Designing a nanobody against a bacterial DUF1579 domain-containing protein

The nanobody covered a surface of this DUF1579 domain-containing protein where strands rich in aromatic side chains met loops bearing acidic and small polar residues. All structures and outcomes described here were computed, and none was measured.

Target sequence: MLQIASSRAPAPVRTSFAAVALLTLAAGPIAAQPSPLHDPLLDRLIGEWVLEGTIEGAQVTHDVLIDRVLGQHYVRIHEVARERDSTGATAYEAIVFIGWDESSQRYACLWLDSTGGEGISGQAIGYGEASGDSIPLVFHFPDGSPFYNTFLYDRAADTWQWHLDGEVDGQRQPFARVTLSRTR

Starting nanobody: QVQLQESGGGLVAAGGSLRLSCAASGNDIIFYIMGWYRQAPGKERELVASIGSSGRTNYADSVKGRFTISRDNAKNTVYLAMASLKPEDTAVYYCAAARMGWRSWGYIQEGRADYWGQGTQVTVSS

Predicted starting complex, target first:
Amino acid sequence: MLQIASSRAPAPVRTSFAAVALLTLAAGPIAAQPSPLHDPLLDRLIGEWVLEGTIEGAQVTHDVLIDRVLGQHYVRIHEVARERDSTGATAYEAIVFIGWDESSQRYACLWLDSTGGEGISGQAIGYGEASGDSIPLVFHFPDGSPFYNTFLYDRAADTWQWHLDGEVDGQRQPFARVTLSRTR
Amino acid sequence: QVQLQESGGGLVAAGGSLRLSCAASGNDIIFYIMGWYRQAPGKERELVASIGSSGRTNYADSVKGRFTISRDNAKNTVYLAMASLKPEDTAVYYCAAARMGWRSWGYIQEGRADYWGQGTQVTVSS
């Protein structure tokens, strides 16, 4: 808070603030609003999943673990392809964090994966706002072009659809169409 | 470790045709976005064409309609068919590979790739 503004001011006051300190403990207007990250829609992400579908036309199967981490301040997605390349390494791995960005009032998503080059940059962070049962996120490449990453919840099936799309010459192009189904 | 070996470069008259090949070893190209780049003397390296694992292609404006990129996953090879060649196509041509994923899509467009070949010279005489 505030205060302040200034300062060589002779700060006058003193005095009997012991009661004031107790009053500030009782001051009710400080309740922190729970983060939208605890929205029930995001709770539906939590669990163990098998991801199946197409990425760039190739059929894929990934194992996915989604949990709340770091004092429940983040949702973490750990995605590991079952497919192996000819060296025996997994064909794809990602570790993703979803948090709430209070300053912009949006979800912020840090996407780190085995294909993203070196280091961590702002391009690894996408933003979005929930809309109904959808969480559309947008990332940007260095040339400014968008990449769309949308989580779509199917309440009837208790599954998620993951739609990933790039953009070329102003035209949206499908990159991935995959479904997450709970492990049984 | 992926190794990329280009072949098919050489001297050709303007208006002629040439086909470059890029043989890959060490891993399957189905896991990569593949590209051809070129660098003329005194110029920065530029993307000529790229092809994703699905076969989706992208071309520099200067080569659209004249060049065709293709891939043969069974032979682990990528090709660049060049037609209607012009003296300004003279350059060293490099094959490149970036691991397939949405984030690497942008990097290959900016001339970033995980693996590069040694290059093959194409010279177009007037």

Numbering runs sequentially along each chain, without an antibody scheme. Each variant was made from the running best, initially the starting nanobody, and compared with it.

1. S54K/M100Y replaced two binder residues that lay against target Glu56: Ser54 in CDR2, which also shared a backbone hydrogen bond with it, and Met100 in CDR3. Predicted affinity was lower. The nanobody took a different pose, with Lys54 forming a salt bridge to target Glu118 and Tyr100 only grazing the surface. The new charge pair apparently did not repay the loss of Glu56.

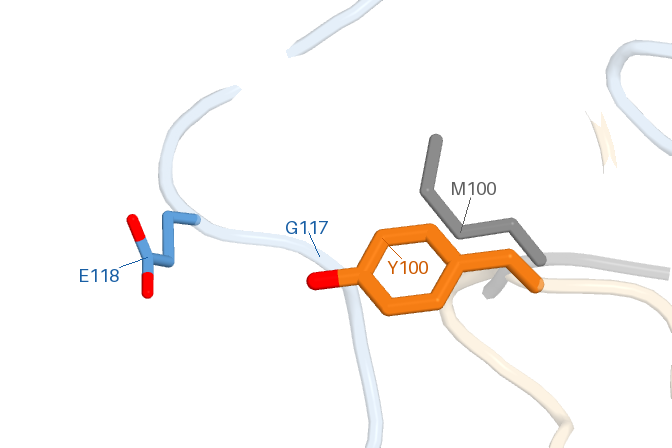
M100Y near target Gly117 and Glu118, with the old binder laid onto the new pose (old side chain gray, new orange, target blue). Only one of the repeated predictions is pictured each time, with dashes for its possible hydrogen bonds; the text goes by what most predictions agree on, which may be fewer bonds.

2. R103T/S104N altered CDR3, where Arg103 hydrogen-bonded to the backbone of target Trp111 and Gly116, and Ser104 brushed target Thr115. The variant was expected to be a far weaker binder, and no reliable pose emerged. Threonine probably could not match arginine's reach, although neither change was tested alone.

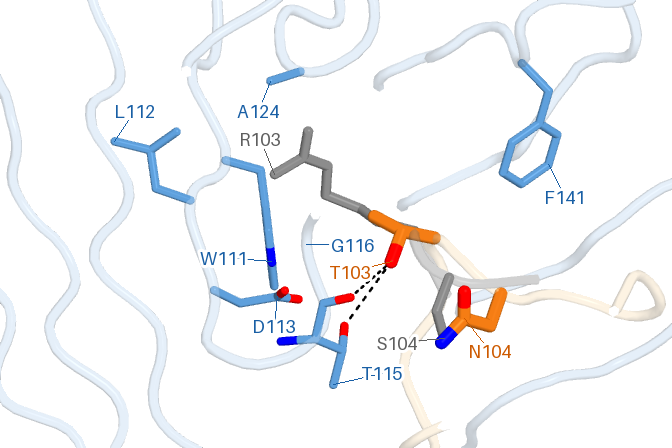
R103T/S104N near target Trp111, Thr115, Gly116 and Ala124.

3. S54R/W102I changed the serine beside target Glu56 and a CDR3 tryptophan nestled among target Trp111, Phe139, Phe141, Phe147, Leu164 and Phe175. Predicted affinity was far lower, and the nanobody could not be placed with confidence. Isoleucine is hydrophobic but likely too small for this aromatic pocket, and Arg54 may have added to the cost.

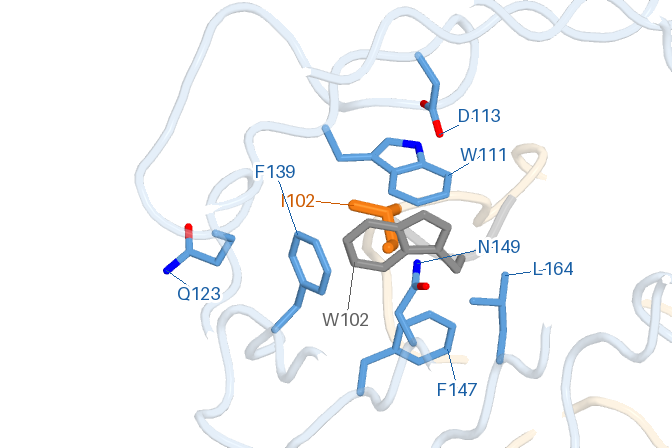
W102I among target Trp111, Phe139, Phe147 and Leu164.

4. N27L/G111S replaced CDR1 Asn27, which hydrogen-bonded to target Asp85 and Ser86, and CDR3 Gly111, which had no lasting contact. This variant was expected to be a stronger binder and became the running best. Leu27 only skimmed that target loop and Ser111 stayed clear, but binder Asp28 gained hydrogen bonds to Asp85 and Ser86. CDR1 may have settled more favorably, despite bringing two negative charges together.

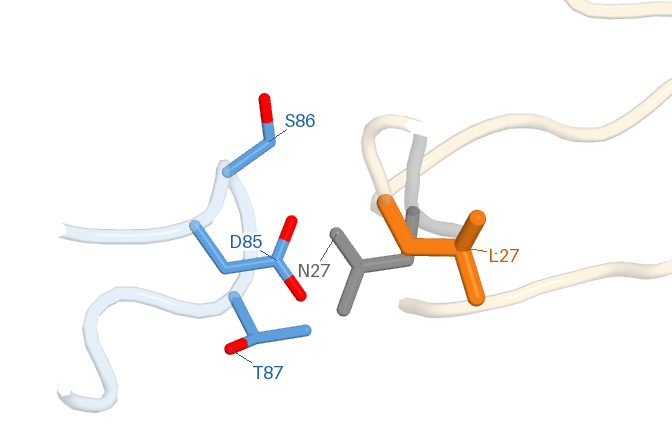
N27L beside target Asp85, Ser86 and Thr87.

5. S53G/R112S changed binder Ser53, in light contact with target Glu56, and binder Arg112, which rested on target Gly116 and Gly117. Predicted affinity was lower. Gly53 still only grazed Glu56, Ser112 had no stable contact, and CDR1 rearranged its hydrogen bonds. Glycines leave backbone exposed for a long side chain to cover, so shortening Arg112 was a plausible cause.

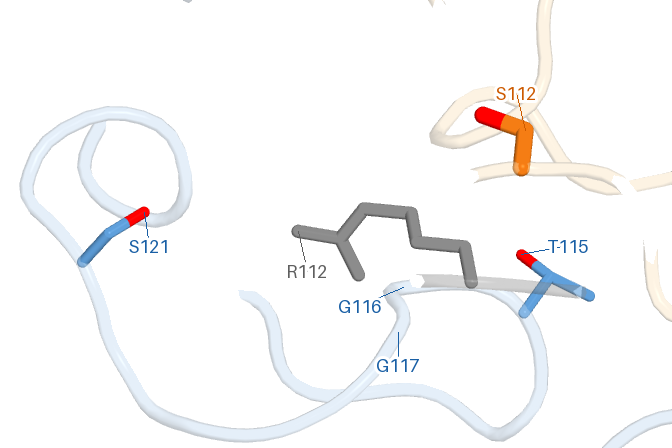
R112S near target Thr115, Gly116 and Gly117.

6. G101V/W105S replaced binder Gly101, which lightly touched target Tyr92, Thr115 and Phe175, and binder Trp105, which covered a patch including target Phe141, Phe147 and Phe175. The result was expected to be a much weaker binder and had no dependable pose. Serine probably left the phenylalanines uncovered, while valine may have crowded or stiffened CDR3.

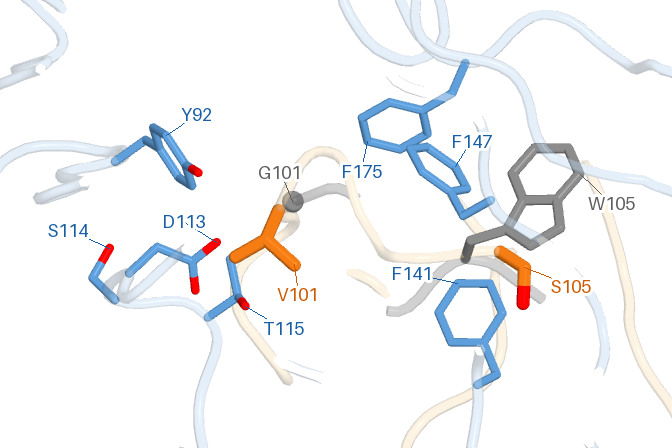
G101V/W105S laid onto the earlier pose, near target Tyr92, Phe141, Phe147 and Phe175.

7. D28H/Y32H altered CDR1, where Asp28 hydrogen-bonded to target Asp85 and Ser86, and Tyr32 both bonded to and leaned on Asp85. Predicted affinity was much lower, with no trustworthy pose to inspect. Any relief of charge repulsion was perhaps outweighed by histidines unable to reproduce those hydrogen bonds.

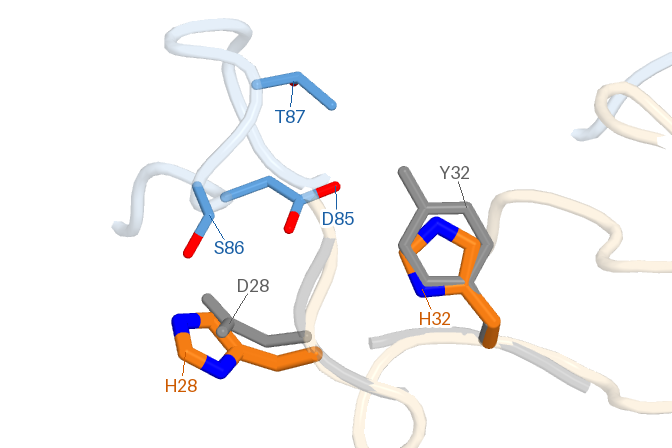
D28H/Y32H laid onto the earlier pose, beside target Asp85, Ser86 and Thr87.

8. R99Y/W102E changed binder Arg99, then resting on target Ser114, and binder Trp102 in the aromatic pocket. A weaker binder was expected. The pose shifted, placing Tyr99 against target Ala91 and Tyr92, while Glu102 hydrogen-bonded to Tyr92 but sat near target Glu79. An acid among hydrophobic residues and beside another acid was likely unfavorable.

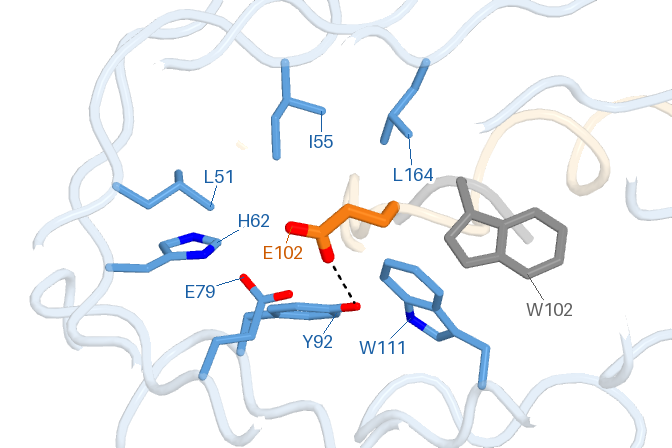
W102E among target Glu79, Tyr92, Trp111 and Leu164.

9. L27Y/M100L replaced binder Leu27, which skimmed target Asp85 to Thr87, and binder Met100, which lay against target Ile55 and Glu56. Predicted affinity was about the same, so the running best stood. Leu100 kept both contacts, as suits a similar aliphatic side chain, and Tyr27 settled on Asp85. Binder Asp28 lost hydrogen bonds, but new ones from binder Gln1 and Gly26 to target Ser86 may have compensated.

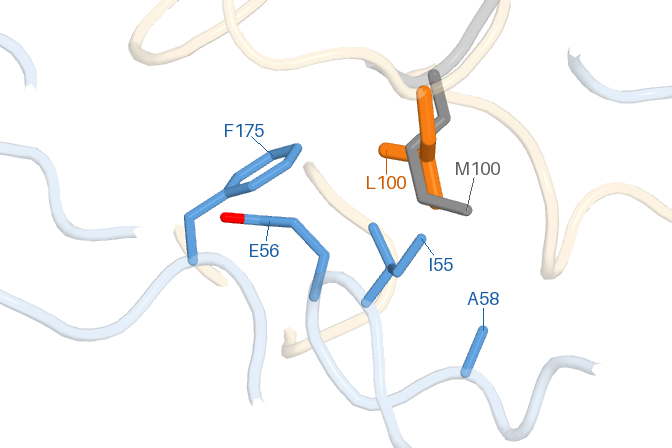
M100L beside target Ile55 and Glu56.

10. W102F/S111H changed the binder's pocket-filling Trp102 and its Ser111, which had no persistent contact. The variant was expected to be a weaker binder. His111 remained off the target. Phe102 kept target Trp111 and Leu164 but traded the four phenylalanines for other neighbors, including target Leu51 and Ile55. A single ring apparently could not span the pocket as tryptophan had.

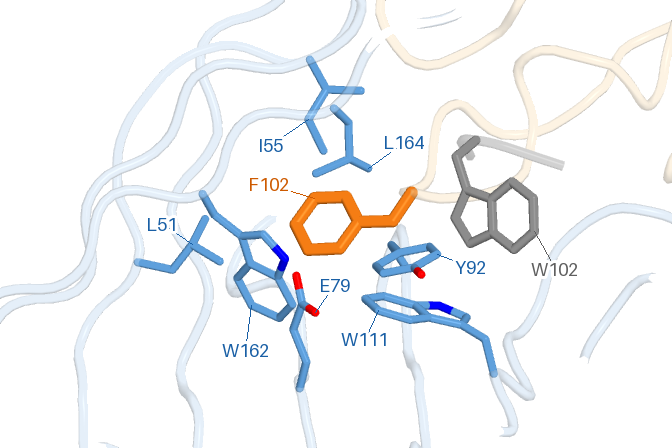
W102F among target Leu51, Ile55, Trp111 and Leu164.

11. L27N/E110G reverted binder Leu27, in light contact with the target's Asp85 loop, and replaced binder Glu110, by then without a stable contact. Predicted affinity was far lower. Asn27 regained its original hydrogen bonds, binder Asp28 lost those acquired in variant 4, and Gly110 made no lasting contact. These contacts did not explain so large a drop; glycine may also have loosened CDR3.

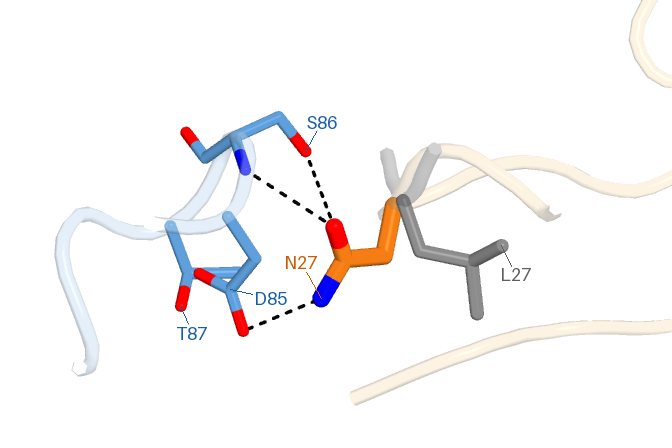
L27N beside target Asp85, Ser86 and Thr87.

12. M100I/G101I replaced binder Met100, against target Ile55 and Glu56, and binder Gly101, which brushed target Tyr92, Thr115 and Phe175. This was expected to be a far weaker binder, and its placement was uncertain. As in variant 6, a branched side chain had replaced Gly101, suggesting a need for glycine's small size or backbone freedom, though neither variant isolated it.

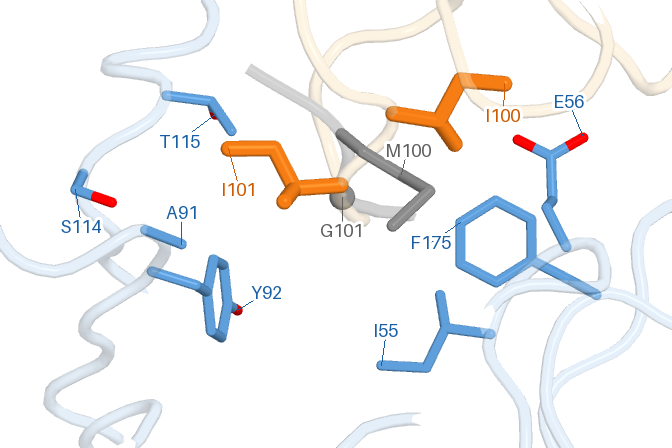
M100I/G101I near target Ile55, Glu56, Tyr92 and Phe175.

13. S111P/Y115W changed binder Ser111, which lay off the target, and binder Tyr115, which just reached target Thr87. Predicted affinity was lower. Neither new residue held a contact. Binder Asp28 lost hydrogen bonds, but variant 9 had tolerated that, so the cause was unclear. Proline may have strained CDR3.

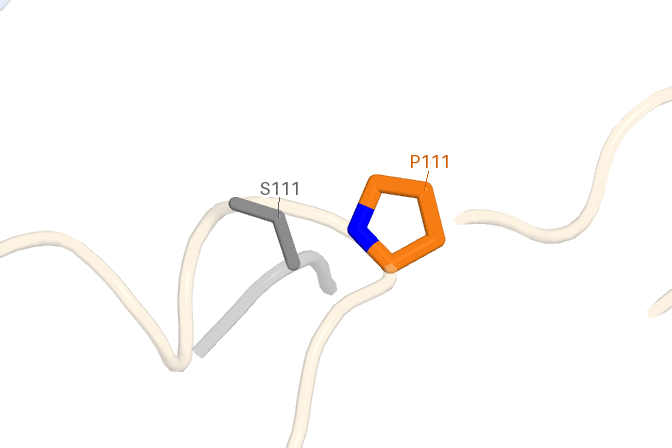
S111P, with the old binder laid onto the new pose and no target residue close enough to draw.

14. S53G/S104T replaced binder Ser53, which grazed target Glu56, and binder Ser104, then without a lasting contact. Predicted affinity was higher, making this the running best. The backbones of binder Gly53 and Ser54 gained hydrogen bonds to Glu56, Thr104 brushed target Thr115, and binder Arg99 bonded to the backbone of target Ala91. Glycine may have let CDR2 fit around the glutamate. However, S53G had not produced those bonds in variant 5, so any benefit seemed to depend on Thr104 or on keeping Arg112.

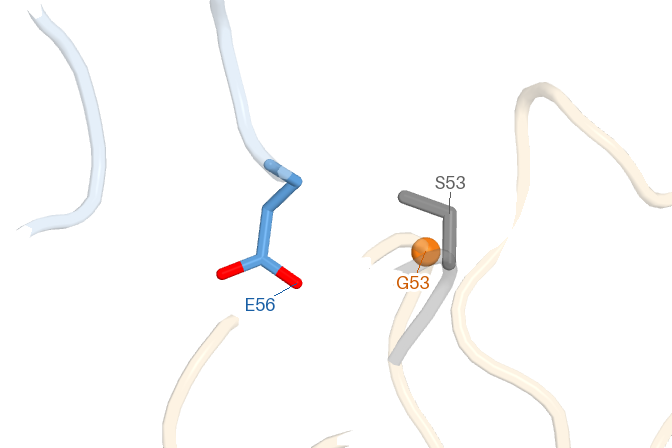
S53G beside target Glu56.

15. R112D/A113V changed binder Arg112, which hydrogen-bonded to target Thr115 and Gly116 and covered Gly116 and Gly117, and binder Ala113, which had no stable contact. The variant was expected to be a weaker binder. Asp112 touched only Gly116 and Val113 stayed clear, although binder Arg103 gained a salt bridge to target Asp113. As in variant 5, a short side chain seemed a poor substitute for arginine along this loop.

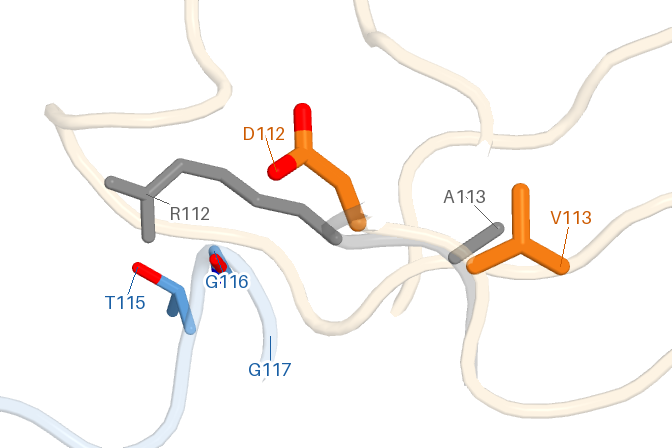
R112D/A113V near target Thr115, Gly116 and Gly117.

The overall best was variant 14, carrying N27L/S53G/S104T/G111S. Its predicted affinity was far higher than the starting nanobody's, and its interface was modelled with confidence.

Final nanobody: QVQLQESGGGLVAAGGSLRLSCAASGLDIIFYIMGWYRQAPGKERELVASIGGSGRTNYADSVKGRFTISRDNAKNTVYLAMASLKPEDTAVYYCAAARMGWRTWGYIQESRADYWGQGTQVTVSS

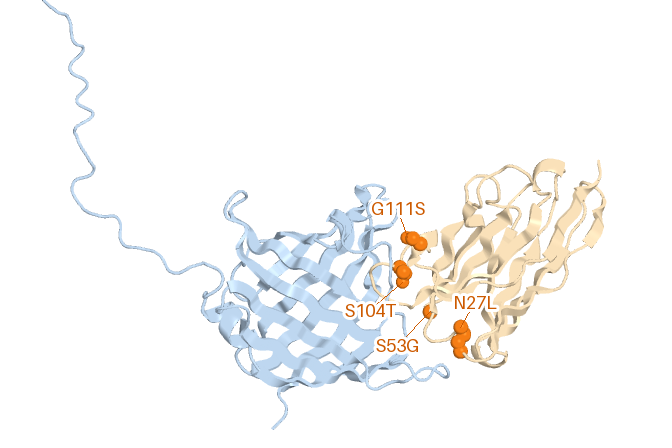
The final complex, with the target pale blue, the binder pale orange and side chains that differ from the start as orange spheres.

The predictions favored large aromatic side chains on the target's hydrophobic strands: binder Trp102 in the pocket and Trp105 over target Phe141, Phe147 and Phe175, with a small Gly101 alongside. They also favored long hydrogen-bond donors, binder Arg103 and Arg112, against exposed target backbone. Target Asp85 and its loop were met by binder Asp28, Phe31, Tyr32 and Arg99, while target Glu56 was met by binder Gly53, Ser54 and Met100, where leucine also appeared acceptable.

Because changes came in pairs, these individual preferences remain inferences. On balance, the predictions argued against shrinking either tryptophan, putting an acid in the pocket, shortening Arg103 or Arg112, adding bulk at binder positions 54 and 101, and placing glycine at binder position 110 or proline at 111.